# Fitting an antibody Fv to β-L-arabinobiosidase

A protein surface that mixes charged, polar and nonpolar groups poses a problem of exchange: a binder must replace the hydrogen bonds of any water it displaces while also matching the shape underneath. The surface here belonged to β-L-arabinobiosidase (HypBA2) from Bifidobacterium longum subsp. longum, represented by a sequence that may be a single domain of the enzyme. All structures and binding outcomes described were computed predictions, and none came from an assay.

Target sequence: TNVDSASKSTTNVAKDADVTGTTYAEKDTNYPAKNAVDGKTVMESFWGTKGSENKTDTLNIKFKDGKQKIDDIRLYFYQSSSSQTISGYAEPANYKLEYQKDDGTWAPIADQVRTPNYAGANYNRIQFTPVETTTIRVTFTPQAGMAVGVKEIEAYNT

Starting Fv: VH: QVQLVQSGAEVKKPGASVKVSCKAFGYTFTDYYLHWVRQAPGQGLEWVGWINPNSGYTNYAQKFQGRVTMTRDTSISTAYMELSRLRSDDTAVYYCARDYSGWEPYYFDYWGQGTMVTVSS VL: DIQMTQSPSSVSASVGDRVTIACRASQSISSYLNWYQQRPGKAPQLLIYAASSLQSGVPSRFSGSGSGTDFTLTINSLQPEDFATYYCQQSYDYPWTFGGGTKLEIK

This is the structural model for those sequences.
């Protein structure tokens, strides 16, 4: 159930979310969108946009348990290293966070504080004025010549 | 008490360059993008570009690519915009404006007072 | 580039009137729409962000609405200090672009 106001801050409501609305839902079984919500932040489990011809790609996260109150999103990016064969991935140049309103339209998540205040190479924490929603989406603009890999997206009510 | 204070008015001849400064007060300079927006006399607003003061990365409107350079000096919390090969149609008030860098959507919550740049022969 | 079209270009109204200013985007910008007020000789000031969120310190007679391509700024019970030019601005995709402005003249 939902929180006692004093104690609840640890449930990741994005875990095992429905990612069907994701714009690059490739059939490649190595880096599907579900890897971004599987609860793993390891380098082999990420959603990858390599091969996408889209200028941006959007990860769509419909919460498993329906409408949730959230105020804290955590994003973990994959970046290629010289010691790995998985090449061409870096953090995005930019990302947009939106939530779905009750009428089905989308709105930006307001009053964000991002740590870091740019797209960090791995961990990014985004705190904001709470929203109640069934669905969030994140739209990524890649760096030139690179693809975006998302190891995990988490959402909390802190 | 967020404040952006810009350098004074400039008069330049065609072909010259101008460098406008914008000094930030009342907040952590490196936490927010700074944008430059210009307004020709009697005209609307036109976005020139931004600088991320933390990284030094920039993004310029294509119209200005190759003529504008945005820089900053984090030790004195000051951003700069330099526009080269000036033409008479570059005559405008140039504003710096702070982007609330901790969230989306982006908006300009604080503006400098503006710097009039006049380009005339 | 995303073009922003404002209407009307100017309006003349009396103190106490309700004024509505429209802004249309050439493609969907979700709710990434801001409104600014510029008084003569002054820098612009933010009124509304994210289409409908009122900036701190802005009087409640100002409101914004819309999403997608069609947006509206409404001023209820117009005051003398509202004499200014109003600009919409999209923050959805670069380059960020402004509407052409609506000059509000108080009779």
């Amino acid at each position: 159930t939902n929180v006692d106001s004093a104690s609840k801050s640890t449930t990741n409501v994005a875990k095992d979310a429905d990612v069907t609305g994701t714009t690059y839902a490739e059939k490649d079984t190595n880096y599907p969108a579900k890897n971004a919500v599987d609860g793993k932040t390891v380098m082999e489990s990420f959603w990858g946009t390599k091969g996408s011809e889209n200028k941006t790609d959007t990860l769509n996260i419909k919460f498993k348990d329906g409408k949730q109150k959230i105020d804290d999103i955590r994003l973990y990016f994959y970046q290629s290293s010289s010691s790995q064969t998985i090449s061409g991935y870096a953090e995005p140049a930019n990302y947009k966070l939106e939530y779905q309103k009750d009428d089905g339209t989308w709105a930006p998540i307001a009053d964000q504080v991002r740590t870091p205040n740019y797209a960090g190479a791995n961990y990014n924490r985004i705190q904001f004025t709470p929203v109640e929603t069934t669905t969030i989406r994140v739209t990524f603009t890649p760096q030139a010549g690179m693809a975006v890999g998302v190891k995990e997206i988490e959402a909390y009510n802190t | 008490q967020v404040q952006l204070v810009q350098s004074g008015a400039e008069v330049k001849k065609p072909g010259a360059s101008v460098k406008v400064s914008c000094k930030a007060f009342g907040y952590t300079f490196t936490d927010y993008y700074l944008h430059w927006v210009r307004q020709a006399p009697g005209q609307g607003l036109e976005w020139v570009g931004w600088i991320n003061p933390n990284s030094g990365y920039t993004n310029y409107a294509q119209k200005f690519q190759g003529r504008v350079t945005m820089t900053r000096d984090t030790s004195i919390s000051t951003a700069y915009m330099e526009l080269s090969r000036l033409r008479s149609d570059d005559t405008a008030v140039y504003y710096c404006a702070r982007d609330y860098s901790g969230w989306e959507p982006y908006y300009f919550d604080y503006w400098g007072q503006g710097t009039m740049v006049t380009v005339s022969s | 580039d995303i073009q922003m079209t404002q209407s009307p270009s100017s309006v003349s109204a009396s103190v106490g009137d309700r004024v509505t200013i429209a802004c249309r985007a050439s493609q969907s910008i979700s709710s990434y729409l801001n409104w600014y007020q510029q008084r003569p000789g002054k820098a612009p000031q933010l009124l509304i962000y994210a289409a409908s969120s009122l900036q701190s310190g802005v009087p409640s007679r100002f409101s914004g609405s819309g999403s997608g391509t069609d947006f509206t700024l409404t001023i209820n019970s117009l005051q003398p200090e509202d004499f200014a030019t109003y600009y919409c601005q999209q923050s959805y995709d670069y380059p960020w672009t402004f509407g052409g402005g609506t000059k509000l003249e108080i009779k």

Binder residues carry the prefix H: for the heavy chain or L: for the light chain, and target residues carry none. Numbering runs sequentially along each chain and follows no antibody scheme. Each variant was made from the working design, the best found up to that point, and compared with it. The starting Fv could not be placed on the target with confidence.

## The antigen-binding loops of both chains

H:N54V + H:G102T + L:S30W was predicted to be a neutral change, leaving the design as poor as before. It put β-branched side chains into CDR-H2 and CDR-H3 and a large indole into CDR-L1. Neither parent nor variant settled reliably on the target, so there were no contacts to interpret, and the starting Fv remained the working design.

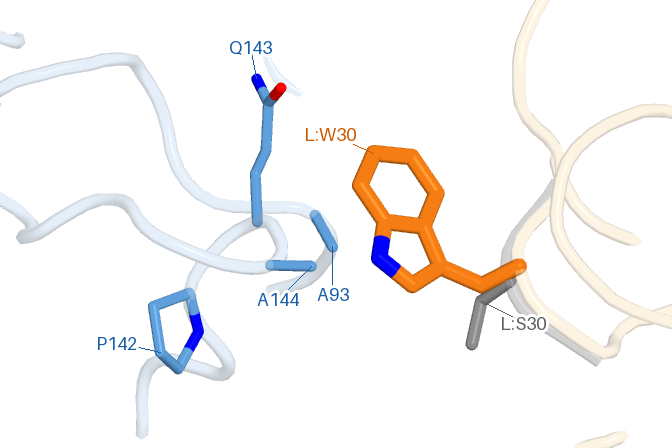
L:S30W near target A93, P142, Q143 and A144, with the old binder laid onto the new pose, the old side chain gray, the new one orange and target residues blue. Only one of the repeated predictions is pictured each time, with dashes for its possible hydrogen bonds; some don't hold up in repeat predictions, and the text doesn't count them.

The modelled interface of H:Y57G + L:D93S + L:Y94T was likely just as poor as that of the working design. These replacements removed an aromatic ring from CDR-H2, and both a charge and a ring from CDR-L3. The trimmed loops found no dependable orientation, and the variant was set aside.

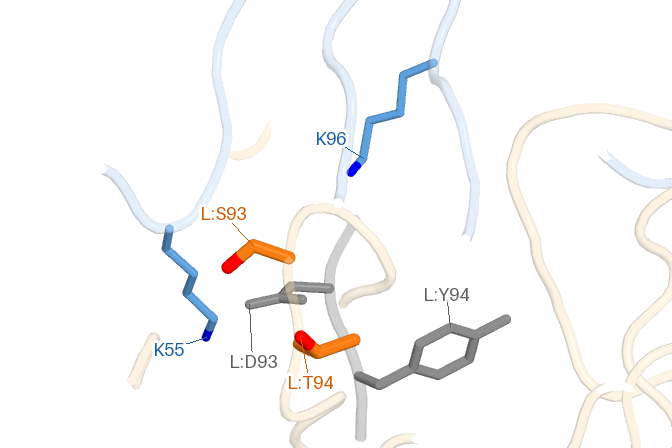
L:D93S and L:Y94T beside target K55 and K96.

Variant H:N54L + H:W103Y + H:P105F showed no change in predicted affinity. It made CDR-H2 more hydrophobic, reduced one aromatic side chain in CDR-H3 and put another in place of a proline. Its position on the target was still uncertain, and nothing was carried forward.

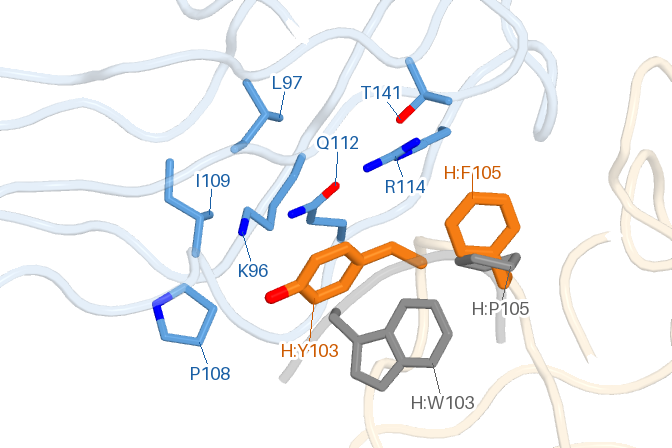
H:W103Y and H:P105F near target K96, P108, Q112 and R114, with the old binder superimposed on the new pose.

What H:W103Y + L:D93S + L:Y94T produced, by prediction, was equally poor binding. This combination altered CDR-H3 and CDR-L3 together and again gave no trustworthy complex, so the starting Fv stayed. A tie between such poorly placed designs said little about the worth of any one side chain.

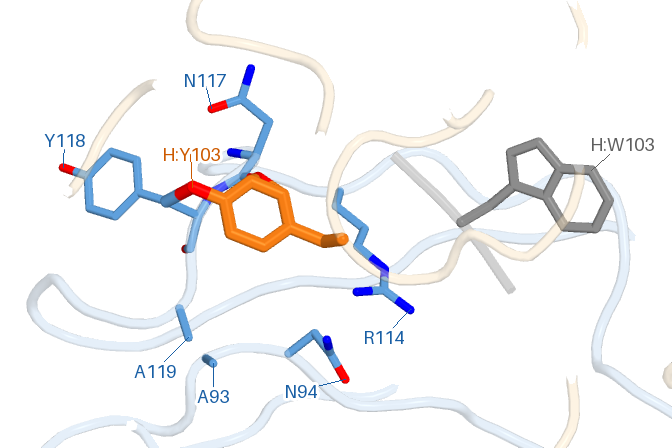
H:W103Y near target N94, R114, N117 and Y118, with the old binder laid onto the new pose.

## CDR-H2 and its neighbours

H:S55T + H:Y57D + H:N59I was predicted to be a better binder. The Fv now took up a defined position on the target. Within CDR-H2, H:I59 packed against the strand residue T141, H:D57 grazed A93 and Q143, and H:T55 had no lasting partner.

Isoleucine offers a nonpolar surface suited to the methyl group of threonine, and removing the tyrosine may have let the loop approach more closely. Because the replacements arrived together, none could be credited alone. All three entered the working design.

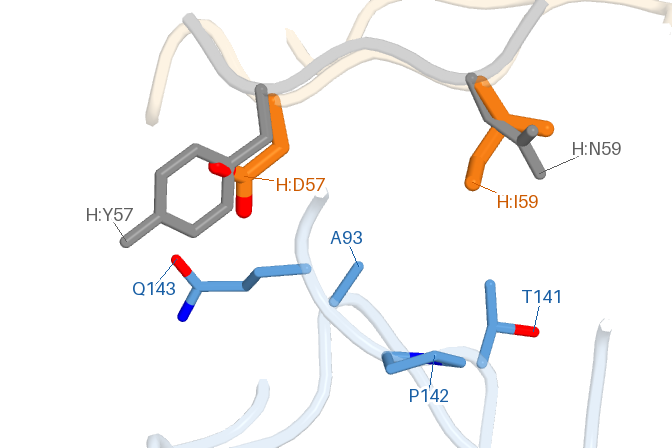
H:Y57D and H:N59I near target A93, T141, P142 and Q143, with the old binder overlaid on the new pose.

## CDR-H3, the light chain and the target strands

The modelled interface of H:W103Y + L:A50K + L:S53R was likely far worse than that of the working design. H:W103 in CDR-H3 had rested against Q112, R114 and N117, with a hydrogen bond from its backbone to R114. The two CDR-L2 positions had made no persistent contact.

The variant could no longer be placed reliably and was discarded. The smaller ring may have supported CDR-H3 less well, or the added positive charge may have been awkwardly positioned, but these effects could not be separated.

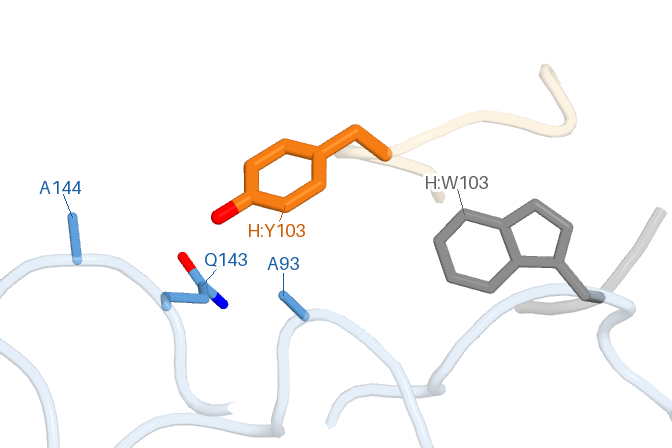
H:W103Y with target A93, Q143 and A144, the old binder having been laid onto the new pose.

Variant H:E104Y + L:S30M + L:Y94W showed a loss in predicted affinity. H:E104 had lain against K96 and formed a salt bridge with R114, a natural role for a carboxylate between two basic strand residues. L:S30 had hydrogen-bonded to E98 and the backbone of W106, while L:Y94 had packed against T56 and T141.

Tyrosine lacks the charge of glutamate, methionine lacks the hydroxyl of serine, and tryptophan needs more room than tyrosine. Any of these differences might explain why the Fv lost its defined orientation. The replacements were not kept.

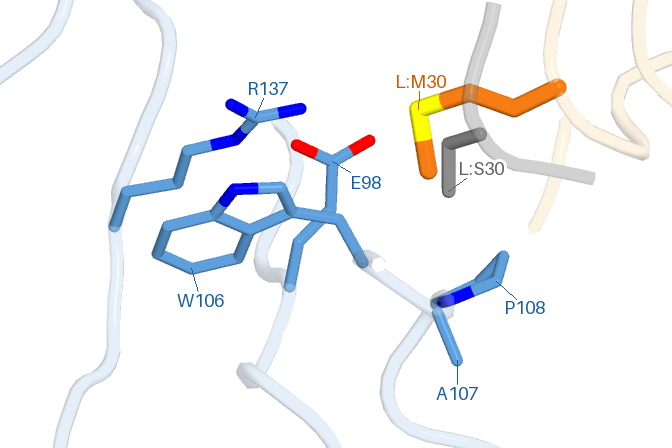
L:S30M beside target E98, W106, A107, P108 and R137.

What H:E104R + L:Y92H + L:Y94Q produced was far weaker predicted binding. It placed a positive charge where H:E104 had faced K96 and R114. In CDR-L3 it removed the ring that had met T56 and T141, and it replaced L:Y92, which had hydrogen-bonded to R137 and, through its backbone, to K96.

No credible complex remained, and the working design was retained. Both variants lacking H:E104 had fared worse, which suggested that the basic patch favored an acid. Both had also lost L:Y94, however, so the inference was tentative.

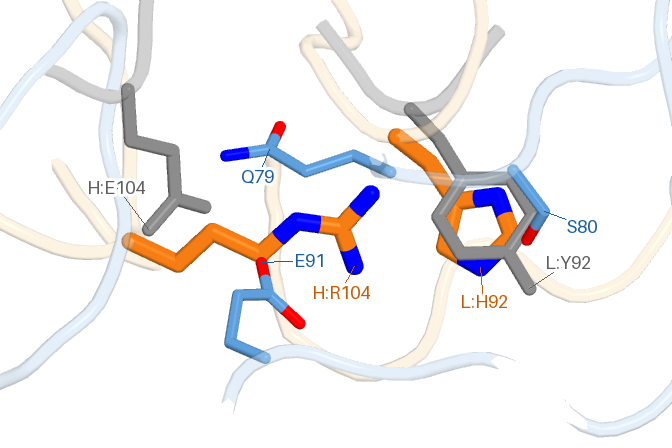
H:E104R and L:Y92H with target Q79, S80 and E91, the old binder having been superimposed on the new pose.

## The target loops around E91 and P108

H:T55R + L:S53R + L:S91Y was probably a better binder, according to the prediction. Where H:T55 had lacked a partner, H:R55 lay against E91 and Q143, formed a salt bridge with E91, and hydrogen-bonded to the backbones of P92 and A119. In CDR-L2, the previously unengaged position 53 gained a salt bridge with D111. L:S91 had brushed K96, whereas L:Y91 held no steady contact.

Elsewhere, H:Y33 gained packing against N94 and Y118, and H:W50 against N94, while L:S30 lost its hydrogen bond to E98. The length and charge of arginine plausibly let both positions reach acidic loop residues, although neither contribution was isolated. All three replacements were carried forward.

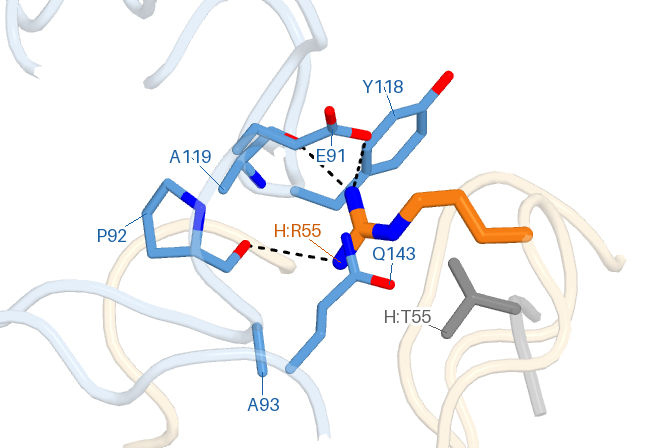
H:T55R among target E91, P92, A93, Y118, A119 and Q143.

For H:P105L + L:A50Y, the computed interface was likely far worse than that of the working design. H:P105 had packed against the strand residue N94, and L:A50 had made no consistent contact. The variant had no well-defined placement and was dropped. Proline restricts backbone motion, so leucine may have loosened CDR-H3 next to H:E104, but this variant alone could not exclude harm from the new tyrosine.

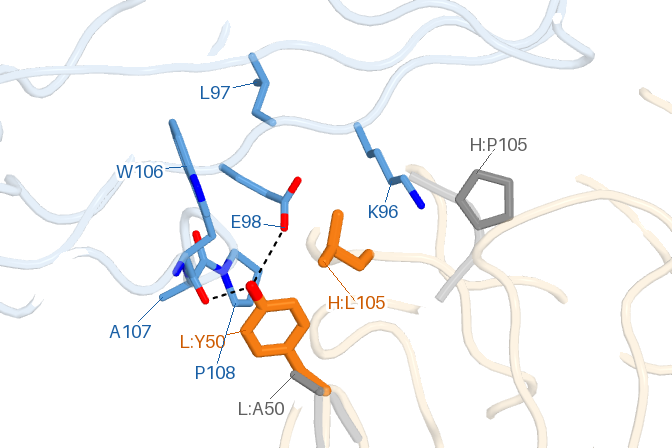
L:A50Y and H:P105L near target K96, E98, W106 and P108, with the old binder overlaid on the new pose.

Variant H:Y100R + L:S31D showed essentially no change in predicted affinity. Neither tyrosine nor arginine at H:100 in CDR-H3 engaged the target steadily, and L:D31 in CDR-L1 leaned on P108 as the serine had. H:R55 lost its hydrogen bond to the P92 backbone and H:W103 lost packing against D111, without evident cost. The working design stayed as it was.

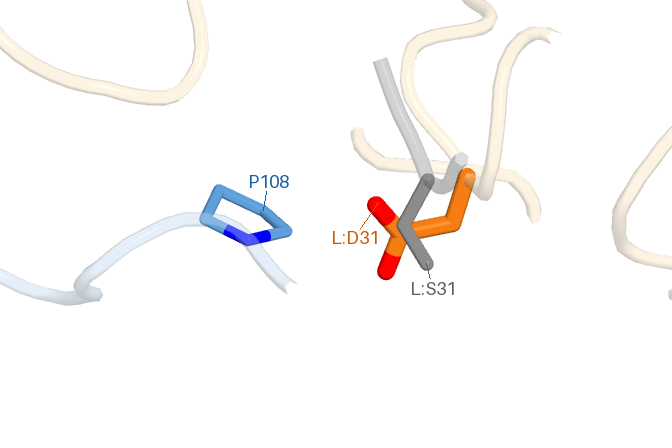
L:S31D next to target P108.

What H:Y100R + L:S31D + L:A50Y produced was tighter predicted binding. H:R100 still had no regular partner, and position L:31 gave up its contact with P108. L:Y50, unlike the alanine, packed against P108 and A110, whose small nonpolar side chains suit the face of an aromatic ring. This variant became the working design.

It differed from the preceding, neutral variant only by L:A50Y, so the gain in this background could be assigned to the tyrosine. The comparison also made H:P105L the likelier cause of the large loss seen when it accompanied L:A50Y.

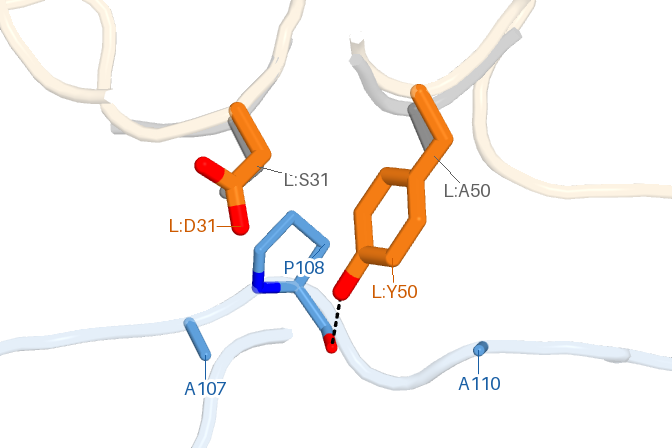
L:A50Y and L:S31D beside target A107, P108 and A110.

## The target loop at N117 and Y118

H:N54F + L:Y91D was computed to be a roughly neutral change. H:N54 in CDR-H2 had both packed against Y118 and hydrogen-bonded to it, and phenylalanine kept only the packing. Position L:91 had no stable contact with either side chain.

The backbones of H:D31 and H:S101 gained hydrogen bonds to N117, and that of H:S101 gained another to the Y118 backbone. Meanwhile H:E104 lost its hydrogen bond to Q112, and H:Y106 lost both its bond and its packing with N94. Gains and losses may have cancelled, and the variant was not adopted.

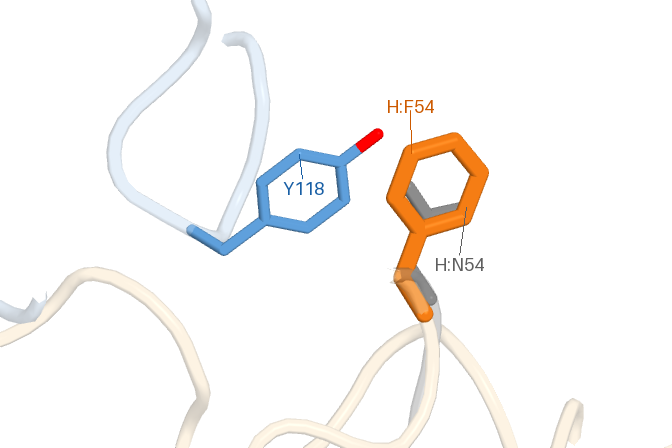
H:N54F next to target Y118.

The modelled interface of H:Y32N was likely about equal to that of the working design. Neither side chain at this CDR-H1 position held on to the target, but contacts shifted around it. The backbones of H:D31 and H:G102 gained hydrogen bonds with N117, and H:W103 met N94. Packing was lost between H:W50 and N94, H:I59 and A93, and H:E104 and K96. The interface apparently rearranged without net benefit, and H:Y32 was kept.

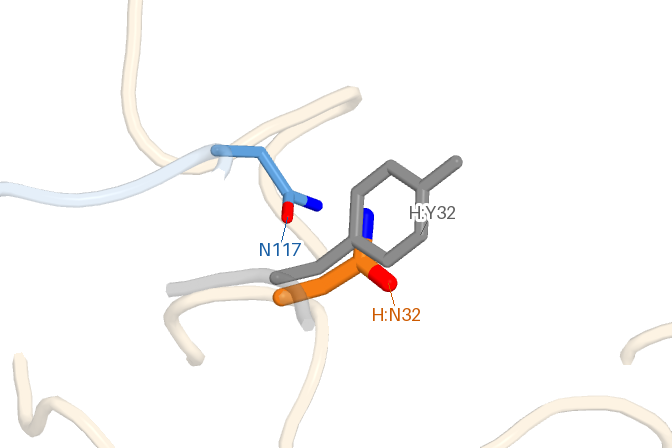
H:Y32N near target N117.

## The interface as a whole

The best design overall was the one formed by H:Y100R + L:S31D + L:A50Y. Relative to the start it carried H:S55R + H:Y57D + H:N59I + H:Y100R + L:S31D + L:A50Y + L:S53R + L:S91Y. It was predicted to bind far better than the starting Fv, although its interface was modelled with only moderate confidence.

Final Fv: VH: QVQLVQSGAEVKKPGASVKVSCKAFGYTFTDYYLHWVRQAPGQGLEWVGWINPNRGDTIYAQKFQGRVTMTRDTSISTAYMELSRLRSDDTAVYYCARDRSGWEPYYFDYWGQGTMVTVSS VL: DIQMTQSPSSVSASVGDRVTIACRASQSISDYLNWYQQRPGKAPQLLIYYASRLQSGVPSRFSGSGSGTDFTLTINSLQPEDFATYYCQQYYDYPWTFGGGTKLEIK

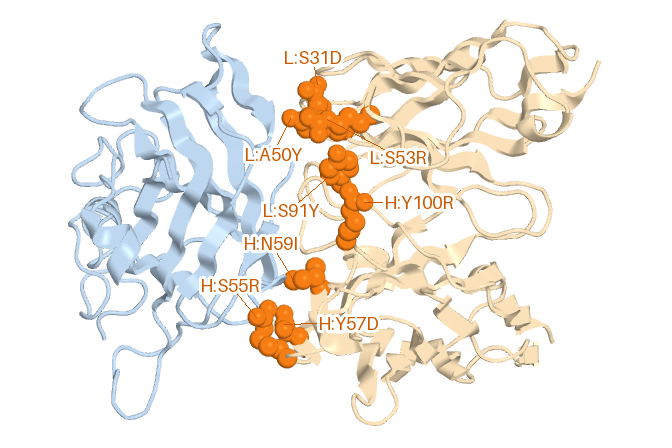
The whole final complex, with the target pale blue, the binder pale orange and the side chains that differ from the start shown as orange spheres.

The predictions favored charges matched to local patches of the target. Long basic side chains at H:55 and L:53 reached E91 and D111, while acids at H:104 and L:93 paired with R114 and K55. H:E104 also lay against K96 and hydrogen-bonded to Q112 and the L97 backbone.

They also favored aromatic packing, most clearly with tyrosine at L:50 over P108 and A110. H:Y33, H:W50 and H:Y106 gathered around N94, L:Y32 covered K96, E98 and P108, and L:Y94 met K55 and T141, though none of these was tested singly. H:I59 ended against A93 and H:D57 against Q143, with the small polar H:N54 and L:S30 supplying hydrogen bonds. Positions H:32, H:54, H:100, L:31 and L:91 tolerated quite different side chains.

The predictions disfavored variants that removed the acid at H:104 together with the tyrosine at L:94, replaced the proline at H:105 with leucine, or combined a smaller ring at H:103 with lysine at L:50 and arginine at L:53. Each warning rested on grouped replacements. Overall, they favored preserving this stretch of CDR-H3 while extending unengaged positions in CDR-H2 and CDR-L2 toward chemically matching residues on the target's loops.